# Tuning a nanobody against glycine cleavage system H protein

The target, glycine cleavage system H protein from Actinomycetes: MIPEELRYTDEHAWVATKTDVLVRVGVTEYAQQQYGEVAAVRLPEVGDRVEVGAAVGEVDADDTADLYAPVSGEVVAVNDAVAEQADLLNSDPYGEGWLYEVEVDDPDALEALLDADAYQSITAA

The starting nanobody: QVQLQESGGGLVQPGGSLRLSCAASGRTDNIASMSWFRQAPGKEREFVATAFWSSGSTFYADSVQGRFTVSRDNAKNTVYLQMNSLKPEDTAVYYCAILIIISRTTVEHYWGQGTQVTVSS

Co-folded model of the target and the binder:
């Protein structure tokens, strides 16, 4: 499933716009299926700066995989529930399995993200 | 819970300058940032500038880079926008916005009512 209202990266992050400058970030269903059963998630901290393409966290599943930031900005919220109970990511990656929220440096950078059709092409190939 | 009051708008000739202010009151214990947006008639609201509260870092839309300067006064919970070399295309209602961190999982976003800036001869 690839929600049409979200934006995506080729590193399998989804991005939901909450306000003009605030985005929510998670991993796609495709990514969760590639990881396998996720046992733990390490999230960035509120107040951290993140840079597009840089590793900002990890998932522990069959192997350890890095989480890459889809945008540059400042982390303003983290999902403590998924850090406490990674099963939320396995069962609801687009909802309760969200990971963190970022205030973006430049909202125009969101236009570089993939729409659902473009992301589907990446995962189908 | 948070109120924003913009001021400083007005009519100015091309090439002129204006300084906007926005003061926040109410629950302002943990400000993440204060920002400026603008909306011209018939257009969508667009980003202008942000001042991050703790670091003091500033970011600008390309269209205003080098002409506008955002600054903050942490003691007064106030953000400013110094607008120089104004052009007719800068004509818009300018809105102040604030992001407040409530908890590790919750942020709140508030908007001011806007102040009109008109650049015309």
């Amino acid at each position: 499933m690839i929600p049409e209202e979200l934006r995506y990266t080729d590193e399998h992050a989804w991005v939901a716009t909450k306000t003009d400058v605030l985005v929510r970030v998670g991993v796609t269903e495709y990514a969760q299926q590639q990881y396998g059963e996720v046992a733990a998630v390490r999230l960035p901290e509120v107040g951290d700066r993140v840079e597009v393409g840089a590793a900002v966290g990890e998932v522990d599943a069959d192997d350890t995989a890095d989480l890459y930031a889809p945008v540059s900005g400042e982390v303003v919220a983290v999902n403590d529930a998924v850090a406490e109970q990674a099963d939320l990511l396995n069962s609801d990656p687009y909802g309760e399995g969200w990971l963190y929220e970022v205030e973006v440096d430049d909202p125009d950078a969101l236009e570089a993200l993939l729409d659902a059709d473009a992301y589907q092409s990446i995962t189908a190939a | 819970q948070v109120q924003l009051q913009e001021s400083g708008g007005g009519l100015v000739q091309p090439g002129g300058s204006l300084r906007l202010s926005c003061a926040a009151s109410g629950r302002t214990d943990n400000i993440a940032s204060m920002s400026w947006f603008r909306q011209a008639p018939g257009k969508e609201r667009e980003f202008v500038a942000t001042a991050f509260w703790s670091s003091g870092s500033t970011f600008y839309a390309d269209s205003v880079q080098g002409r506008f300067t955002v600054s903050r006064d942490n003691a007064k919970n106030t953000v400013y926008l110094q607008m120089n070399s104004l052009k007719p295309e800068d004509t818009a209602v300018y809105y102040c916005a604030i992001l407040i961190i409530i908890s590790r999982t919750t942020v709140e976003h508030y908007w001011g009512q806007g102040t009109q800036v008109t650049v015309s001869s």

The site is an acidic stretch of strands and loops, where target Glu74, Glu101, Glu103 and Asp105 lie near the nonpolar Leu22 and Val76. All three nanobody CDR loops take part, while its framework meets target Asp20, Val21 and Pro107. Numbering is sequential along each chain, with no antibody scheme.

All structures and binding outcomes here are computational estimates, not measurements. Each candidate is made from, and compared with, the best design so far: the incumbent.

## 1. Val107Asn

Q: Should I prioritize Val107Asn when choosing which binders to make?

A: Yes, predicted binding rises, making this the incumbent. In CDR3, valine rests against target Leu22 and Val76, whereas asparagine hydrogen-bonds to target Glu101. Either the new bond or relief from valine's branched shape could help.

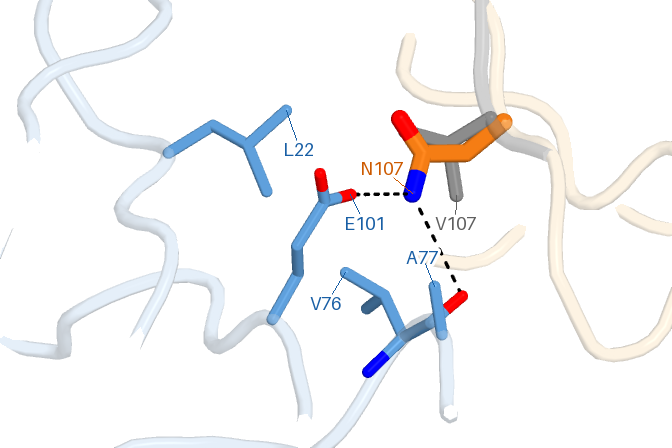
Val107Asn, with the old side chain gray, the new one orange, and target Leu22, Val76, Ala77 and Glu101 blue. Only one of the repeated predictions is pictured each time, with dashes for its possible hydrogen bonds; the text counts only contacts that most of the models share.

## 2. Thr105His

Q: Gain, loss or no change from Thr105His?

A: A large predicted loss. The CDR3 threonine lies against target Asp80, and with histidine the complex cannot be modelled reliably. The ring may be too bulky here.

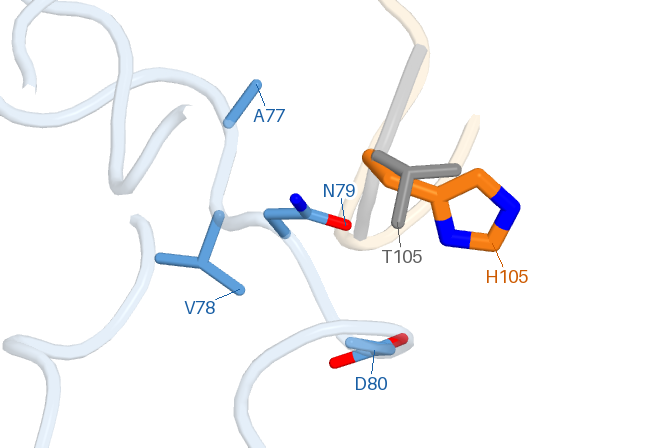
Thr105His beside target Ala77, Val78, Asn79 and Asp80.

## 3. Thr106Arg

Q: Should I expect Thr106Arg to boost binding?

A: Yes, a boost is predicted, and the mutation carries forward. Both side chains at this CDR3 position only graze target Ala77, so contacts do not explain it. Positive charge may simply suit an acidic surface.

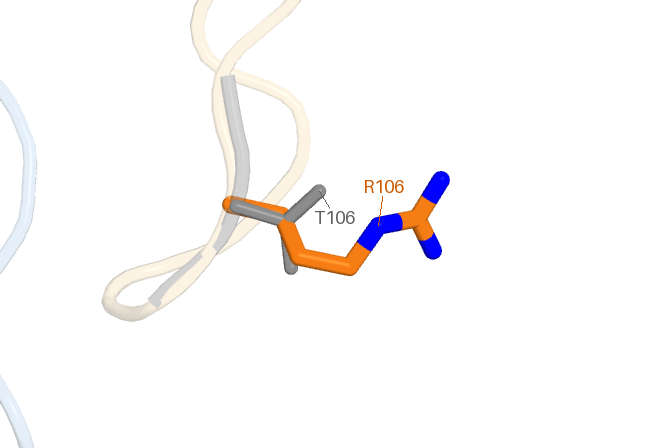
Thr106Arg, with no target residue near enough to draw.

## 4. Thr50Leu

Q: Does Thr50Leu deserve priority?

A: Not particularly; predicted binding is about the same, so Thr50 stays. Leucine in CDR2 turns a glancing contact with target Glu103 into closer packing, and binder Ser55 gains a hydrogen bond to target Glu74. Extra contacts need not make a better candidate.

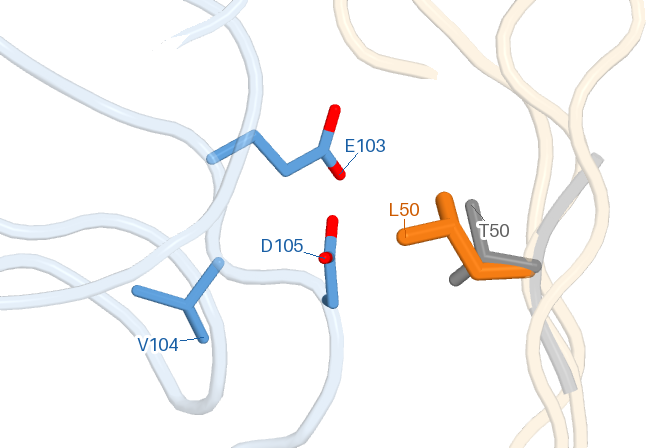
Thr50Leu beside target Glu103, Val104 and Asp105.

## 5. Ala32Asn

Q: Is Ala32Asn a gain, a loss or neither?

A: A large computed loss. The CDR1 alanine skims target Glu74, Val76 and Glu103. With asparagine, which finds no stable partner, the nanobody shifts. Binder Asn107 loses its hydrogen bond to the target's Val76 backbone, and binder His109 its bond to target Thr19.

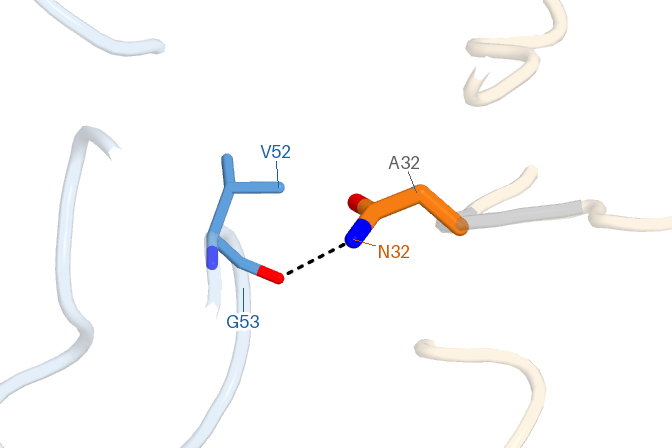
Ala32Asn near target Val52 and Gly53, with the old binder laid onto the new pose.

## 6. Ile101Val

Q: Should I expect tighter binding from Ile101Val?

A: No, expect a steep decline. This CDR3 isoleucine nestles against target Val46 and Val76, and the valine candidate has no dependable placement. Being one carbon smaller, valine may fail to span that nonpolar patch.

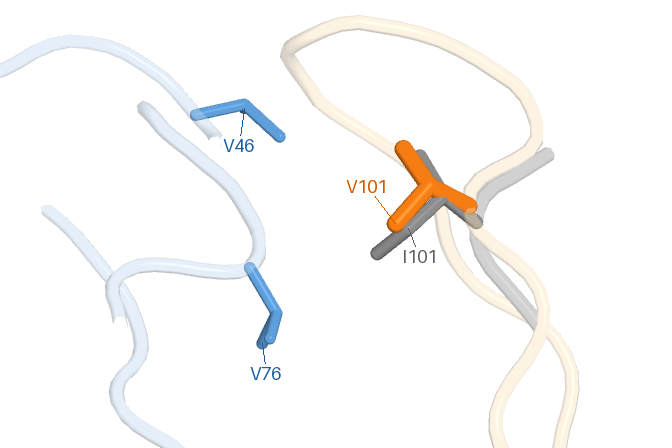
Ile101Val beside target Val46 and Val76.

## 7. Ala32Asn, Phe52Tyr and His109Leu

Q: Should I prioritize Ala32Asn, Phe52Tyr and His109Leu together?

A: Yes, predicted binding rises, and all three join the incumbent. Asn32 now hydrogen-bonds to target Glu103. In CDR2, Tyr52 keeps phenylalanine's packing against target Glu74 and Glu103, and its hydroxyl allows hydrogen bonds to target Asp105 and the Glu103 backbone. In CDR3, Leu109 still touches target Thr19 but gives up histidine's hydrogen bond.

No single mutation can take the credit. Ala32Asn fares badly alone, so its effect appears to depend on its companions.

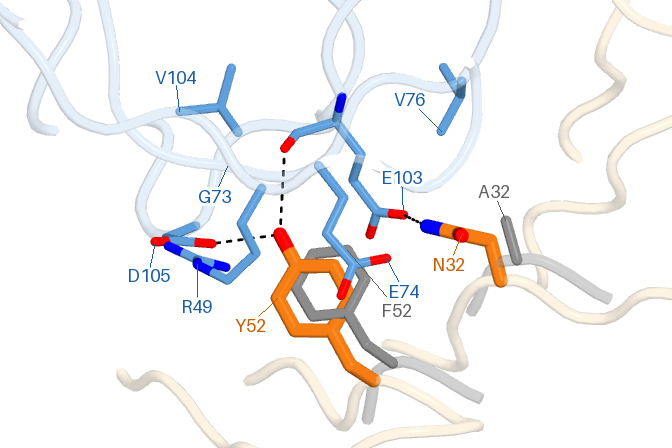
Phe52Tyr and Ala32Asn among target Arg49, Gly73, Glu74, Val76, Glu103, Val104 and Asp105.

## 8. Phe59Leu, Arg104Lys and Leu109Met

Q: Gain, loss or no change from Phe59Leu, Arg104Lys and Leu109Met?

A: A heavy predicted loss. In the incumbent, CDR2's Phe59 leans on target Asp105, and Leu109 on target Thr19. CDR3's Arg104 forms salt bridges with target Glu45 and Asp80, plus a backbone hydrogen bond with target Val78. The candidate yields no trustworthy complex, and the blame cannot be divided.

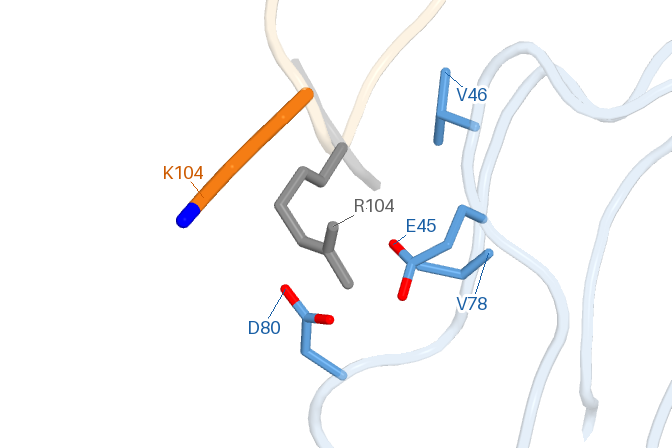
Arg104Lys near target Glu45, Val46, Val78 and Asp80, with the candidate laid onto the earlier pose.

## 9. Tyr52Lys, Arg104His and Thr105Val

Q: Should I expect a boost from Tyr52Lys, Arg104His and Thr105Val?

A: No, expect a sharp decline. Lys52 forms salt bridges with target Glu74 and Glu103 but lacks tyrosine's bonds to target Asp105 and the Glu103 backbone. His104 keeps its backbone bond while trading arginine's salt bridges for a hydrogen bond to target Asp80, which Val105 only brushes. Any of these could contribute.

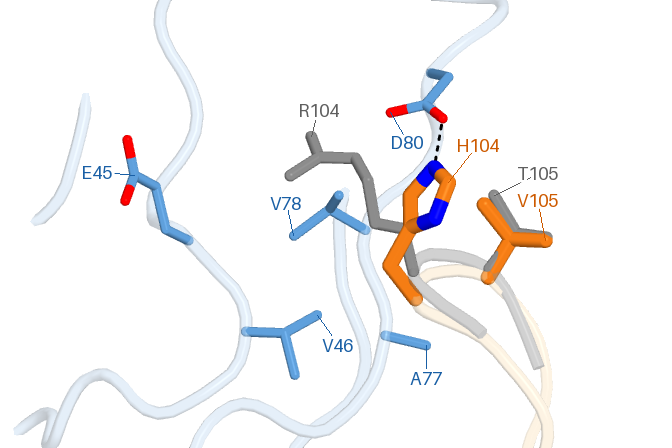
Arg104His and Thr105Val beside target Glu45, Val46, Ala77, Val78 and Asp80.

## 10. Ser35Lys

Q: Should Ser35Lys move up my list of binders to make?

A: No, predicted binding falls steeply. This CDR1 serine sits just within reach of target Val21 and Glu103, and lysine leaves the docking uncertain. Its charge looks suitable, but there may be no room for its length.

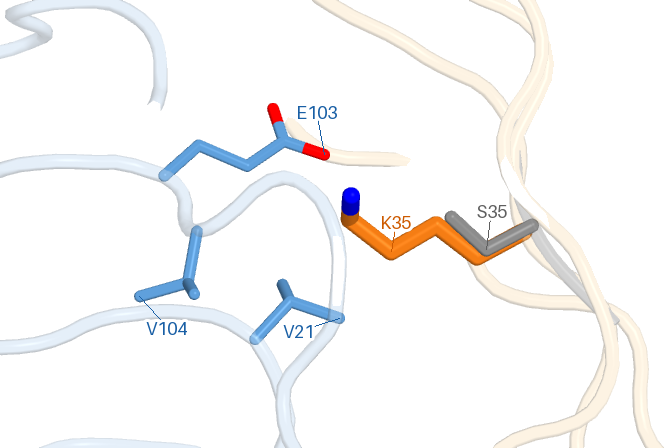
Ser35Lys near target Val21, Glu103 and Val104, with the candidate laid onto the earlier pose.

## 11. Asn107Ala

Q: Does Asn107Ala bring a gain, a loss or no change?

A: A predicted gain, and a new incumbent. Asparagine's hydrogen bonds to target Glu101 and the Val76 backbone disappear, and alanine sits against Val76 instead. Binder Asn32 also gains packing with target Val76, and binder Ile101 with target Val46.

Since asparagine beats valine and alanine beats asparagine, fit may matter more here than hydrogen bonding. A small side chain perhaps lets its neighbours settle closer.

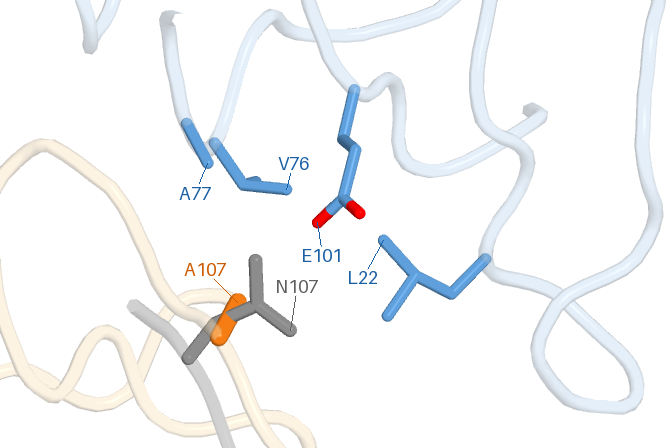
Asn107Ala beside target Leu22, Val76, Ala77 and Glu101.

## 12. Leu99Gly

Q: Is Leu99Gly expected to boost binding?

A: No, a large decline is predicted. This CDR3 leucine presses against target Leu22, Val76 and Glu103. Glycine makes no lasting contact, probably leaving a cavity, and binder Asn32 loses its packing with target Val76.

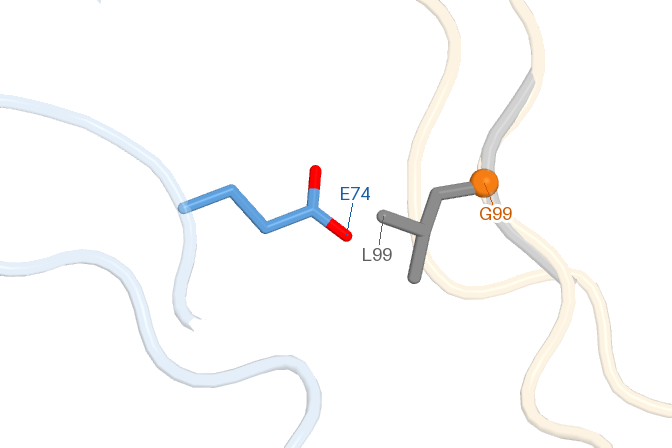
Leu99Gly near target Glu74, with the old binder laid onto the new pose.

## 13. Ser33Tyr

Q: Should I prioritize Ser33Tyr?

A: No, modelled binding drops sharply. The CDR1 serine hydrogen-bonds to target Glu103, and no convincing arrangement emerges with tyrosine. Both offer a hydroxyl, so the large ring is the likely obstacle.

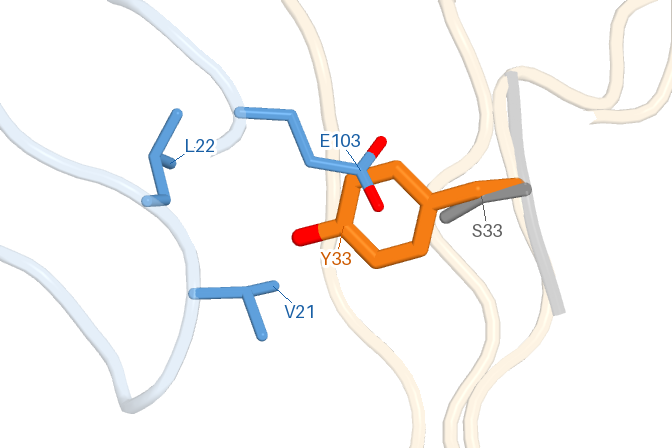
Ser33Tyr near target Val21, Leu22 and Glu103, with the candidate laid onto the earlier pose.

## 14. Arg104Asn

Q: Gain, loss or no change from Arg104Asn?

A: Essentially no predicted change, so Arg104 stays. Asparagine gives up the salt bridges with target Glu45 and Asp80, but hydrogen-bonds to Asp80 and preserves the backbone pairing with target Val78. The charge therefore seems dispensable.

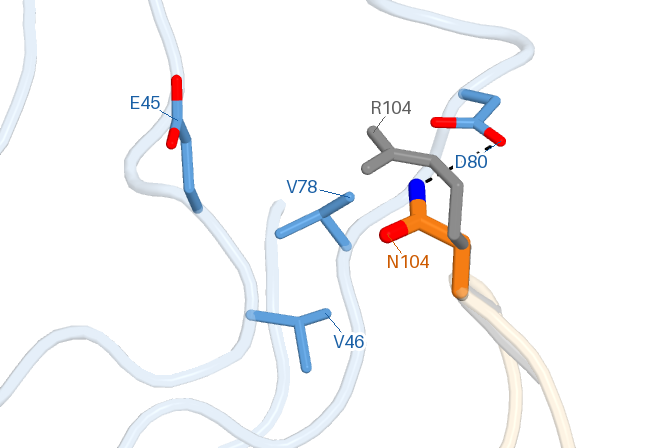
Arg104Asn beside target Glu45, Val46, Val78 and Asp80.

## 15. Tyr52Ile

Q: Should I expect Tyr52Ile to strengthen binding?

A: No, expect a large decline. Isoleucine scarcely reaches target Glu74 and Glu103 and cannot make tyrosine's hydrogen bonds. Binder Asn32 and Ile101 also lose packing with target Val76 and Val46, respectively. A short, nonpolar side chain seems poorly matched to this acidic cluster.

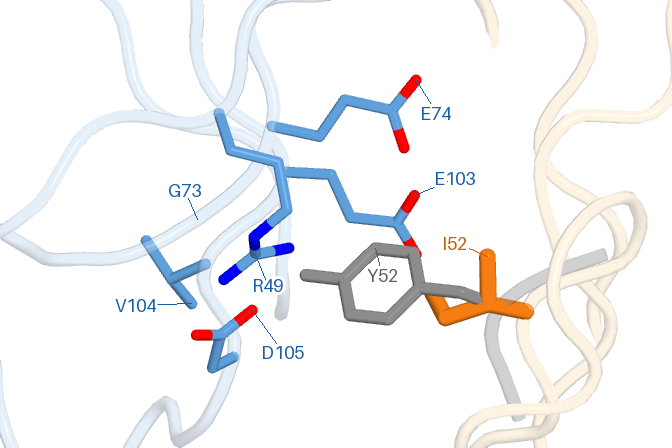
Tyr52Ile among target Arg49, Gly73, Glu74, Glu103, Val104 and Asp105.

## 16. Tyr52Arg

Q: Is there reason to prioritize Tyr52Arg?

A: None in particular; predicted binding is about level, and Tyr52 remains. Arginine retains packing against target Glu74 and Glu103, forms salt bridges with both and with Asp105, and hydrogen-bonds to the target backbone at Glu103 and Val104. Repulsion from nearby target Arg49 may offset these attractions.

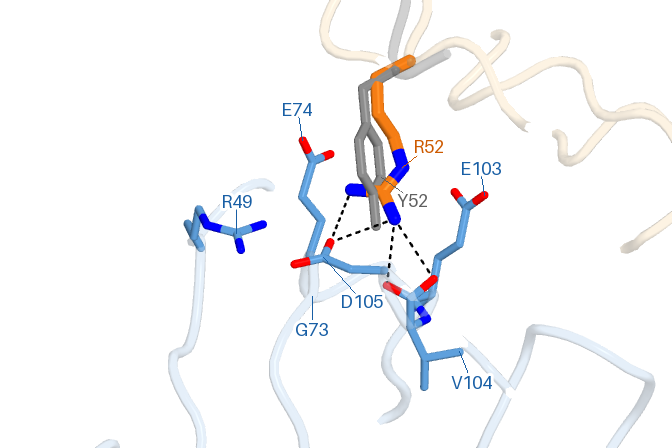
Tyr52Arg among target Arg49, Gly73, Glu74, Glu103, Val104 and Asp105.

## 17. Ser57Gly, Ile102Val and Ala107Gly

Q: Gain, loss or no change from Ser57Gly, Ile102Val and Ala107Gly?

A: A predicted loss, so the incumbent stands. Binder positions 57 in CDR2 and 102 in CDR3 have no consistent target contact before or after. Gly107 lacks the methyl group that meets target Val76, and binder Thr105 loses its packing with target Asp80. Ala107Gly is a plausible cause, though it is not tested alone.

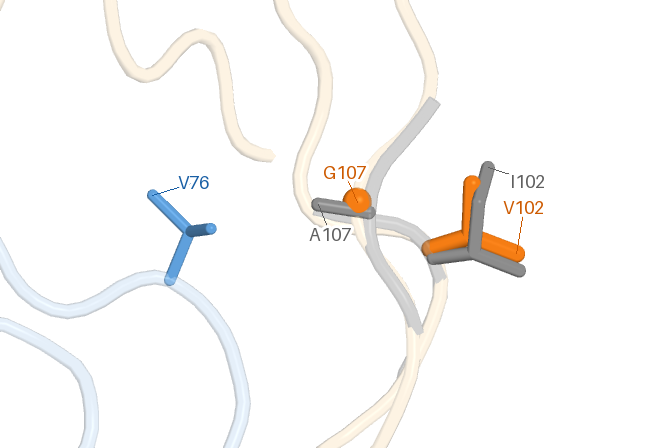
Ala107Gly and Ile102Val with target Val76.

## The final design

The best design is candidate 11, whose predicted binding is far better than the starting nanobody's, with a confidently modelled interface. It carries Ala32Asn, Phe52Tyr, Thr106Arg, Val107Ala (by way of asparagine) and His109Leu.

Its sequence: QVQLQESGGGLVQPGGSLRLSCAASGRTDNINSMSWFRQAPGKEREFVATAYWSSGSTFYADSVQGRFTVSRDNAKNTVYLQMNSLKPEDTAVYYCAILIIISRTRAELYWGQGTQVTVSS

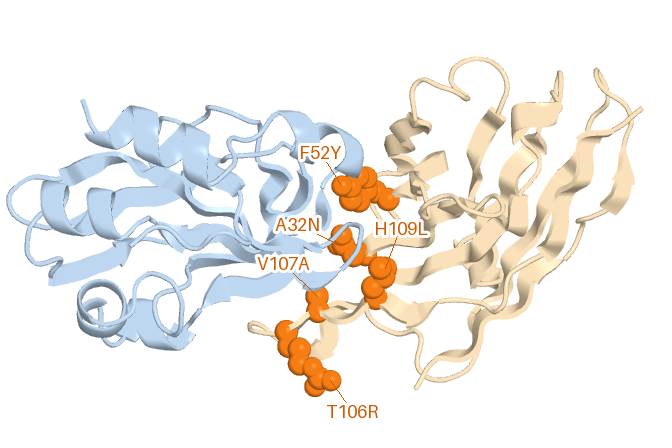
The final complex, with the target pale blue, the binder pale orange, and side chains that differ from the start as orange spheres.

## What this target wants

The predictions favor hydrogen-bond donors facing target Glu74, Glu103 and Asp105, supplied by binder Asn32, Ser33 and Tyr52, although Asn32 succeeds only alongside other mutations. Position 52 appears to need both reach and polarity: tyrosine and arginine each engage Asp105 and the target backbone.

Over target Leu22, Val46 and Val76, they favor closely fitted nonpolar side chains: full-sized Leu99 and Ile101, with a small alanine at binder position 107. Position 104 accepts arginine or asparagine, both pairing with the target's Val78 backbone, and arginine is preferred to threonine at 106. Binder Phe59, Thr105 and Leu109 complete the interface, along with the untested framework residues Phe37, Arg45, Phe47 and Trp111.

The predictions argue against trimming binder positions 99 and 101, placing a short nonpolar residue at 52, or adding bulk at 33, 35 and 105. Even on this acidic surface, they appear to reward fit more reliably than added positive charge.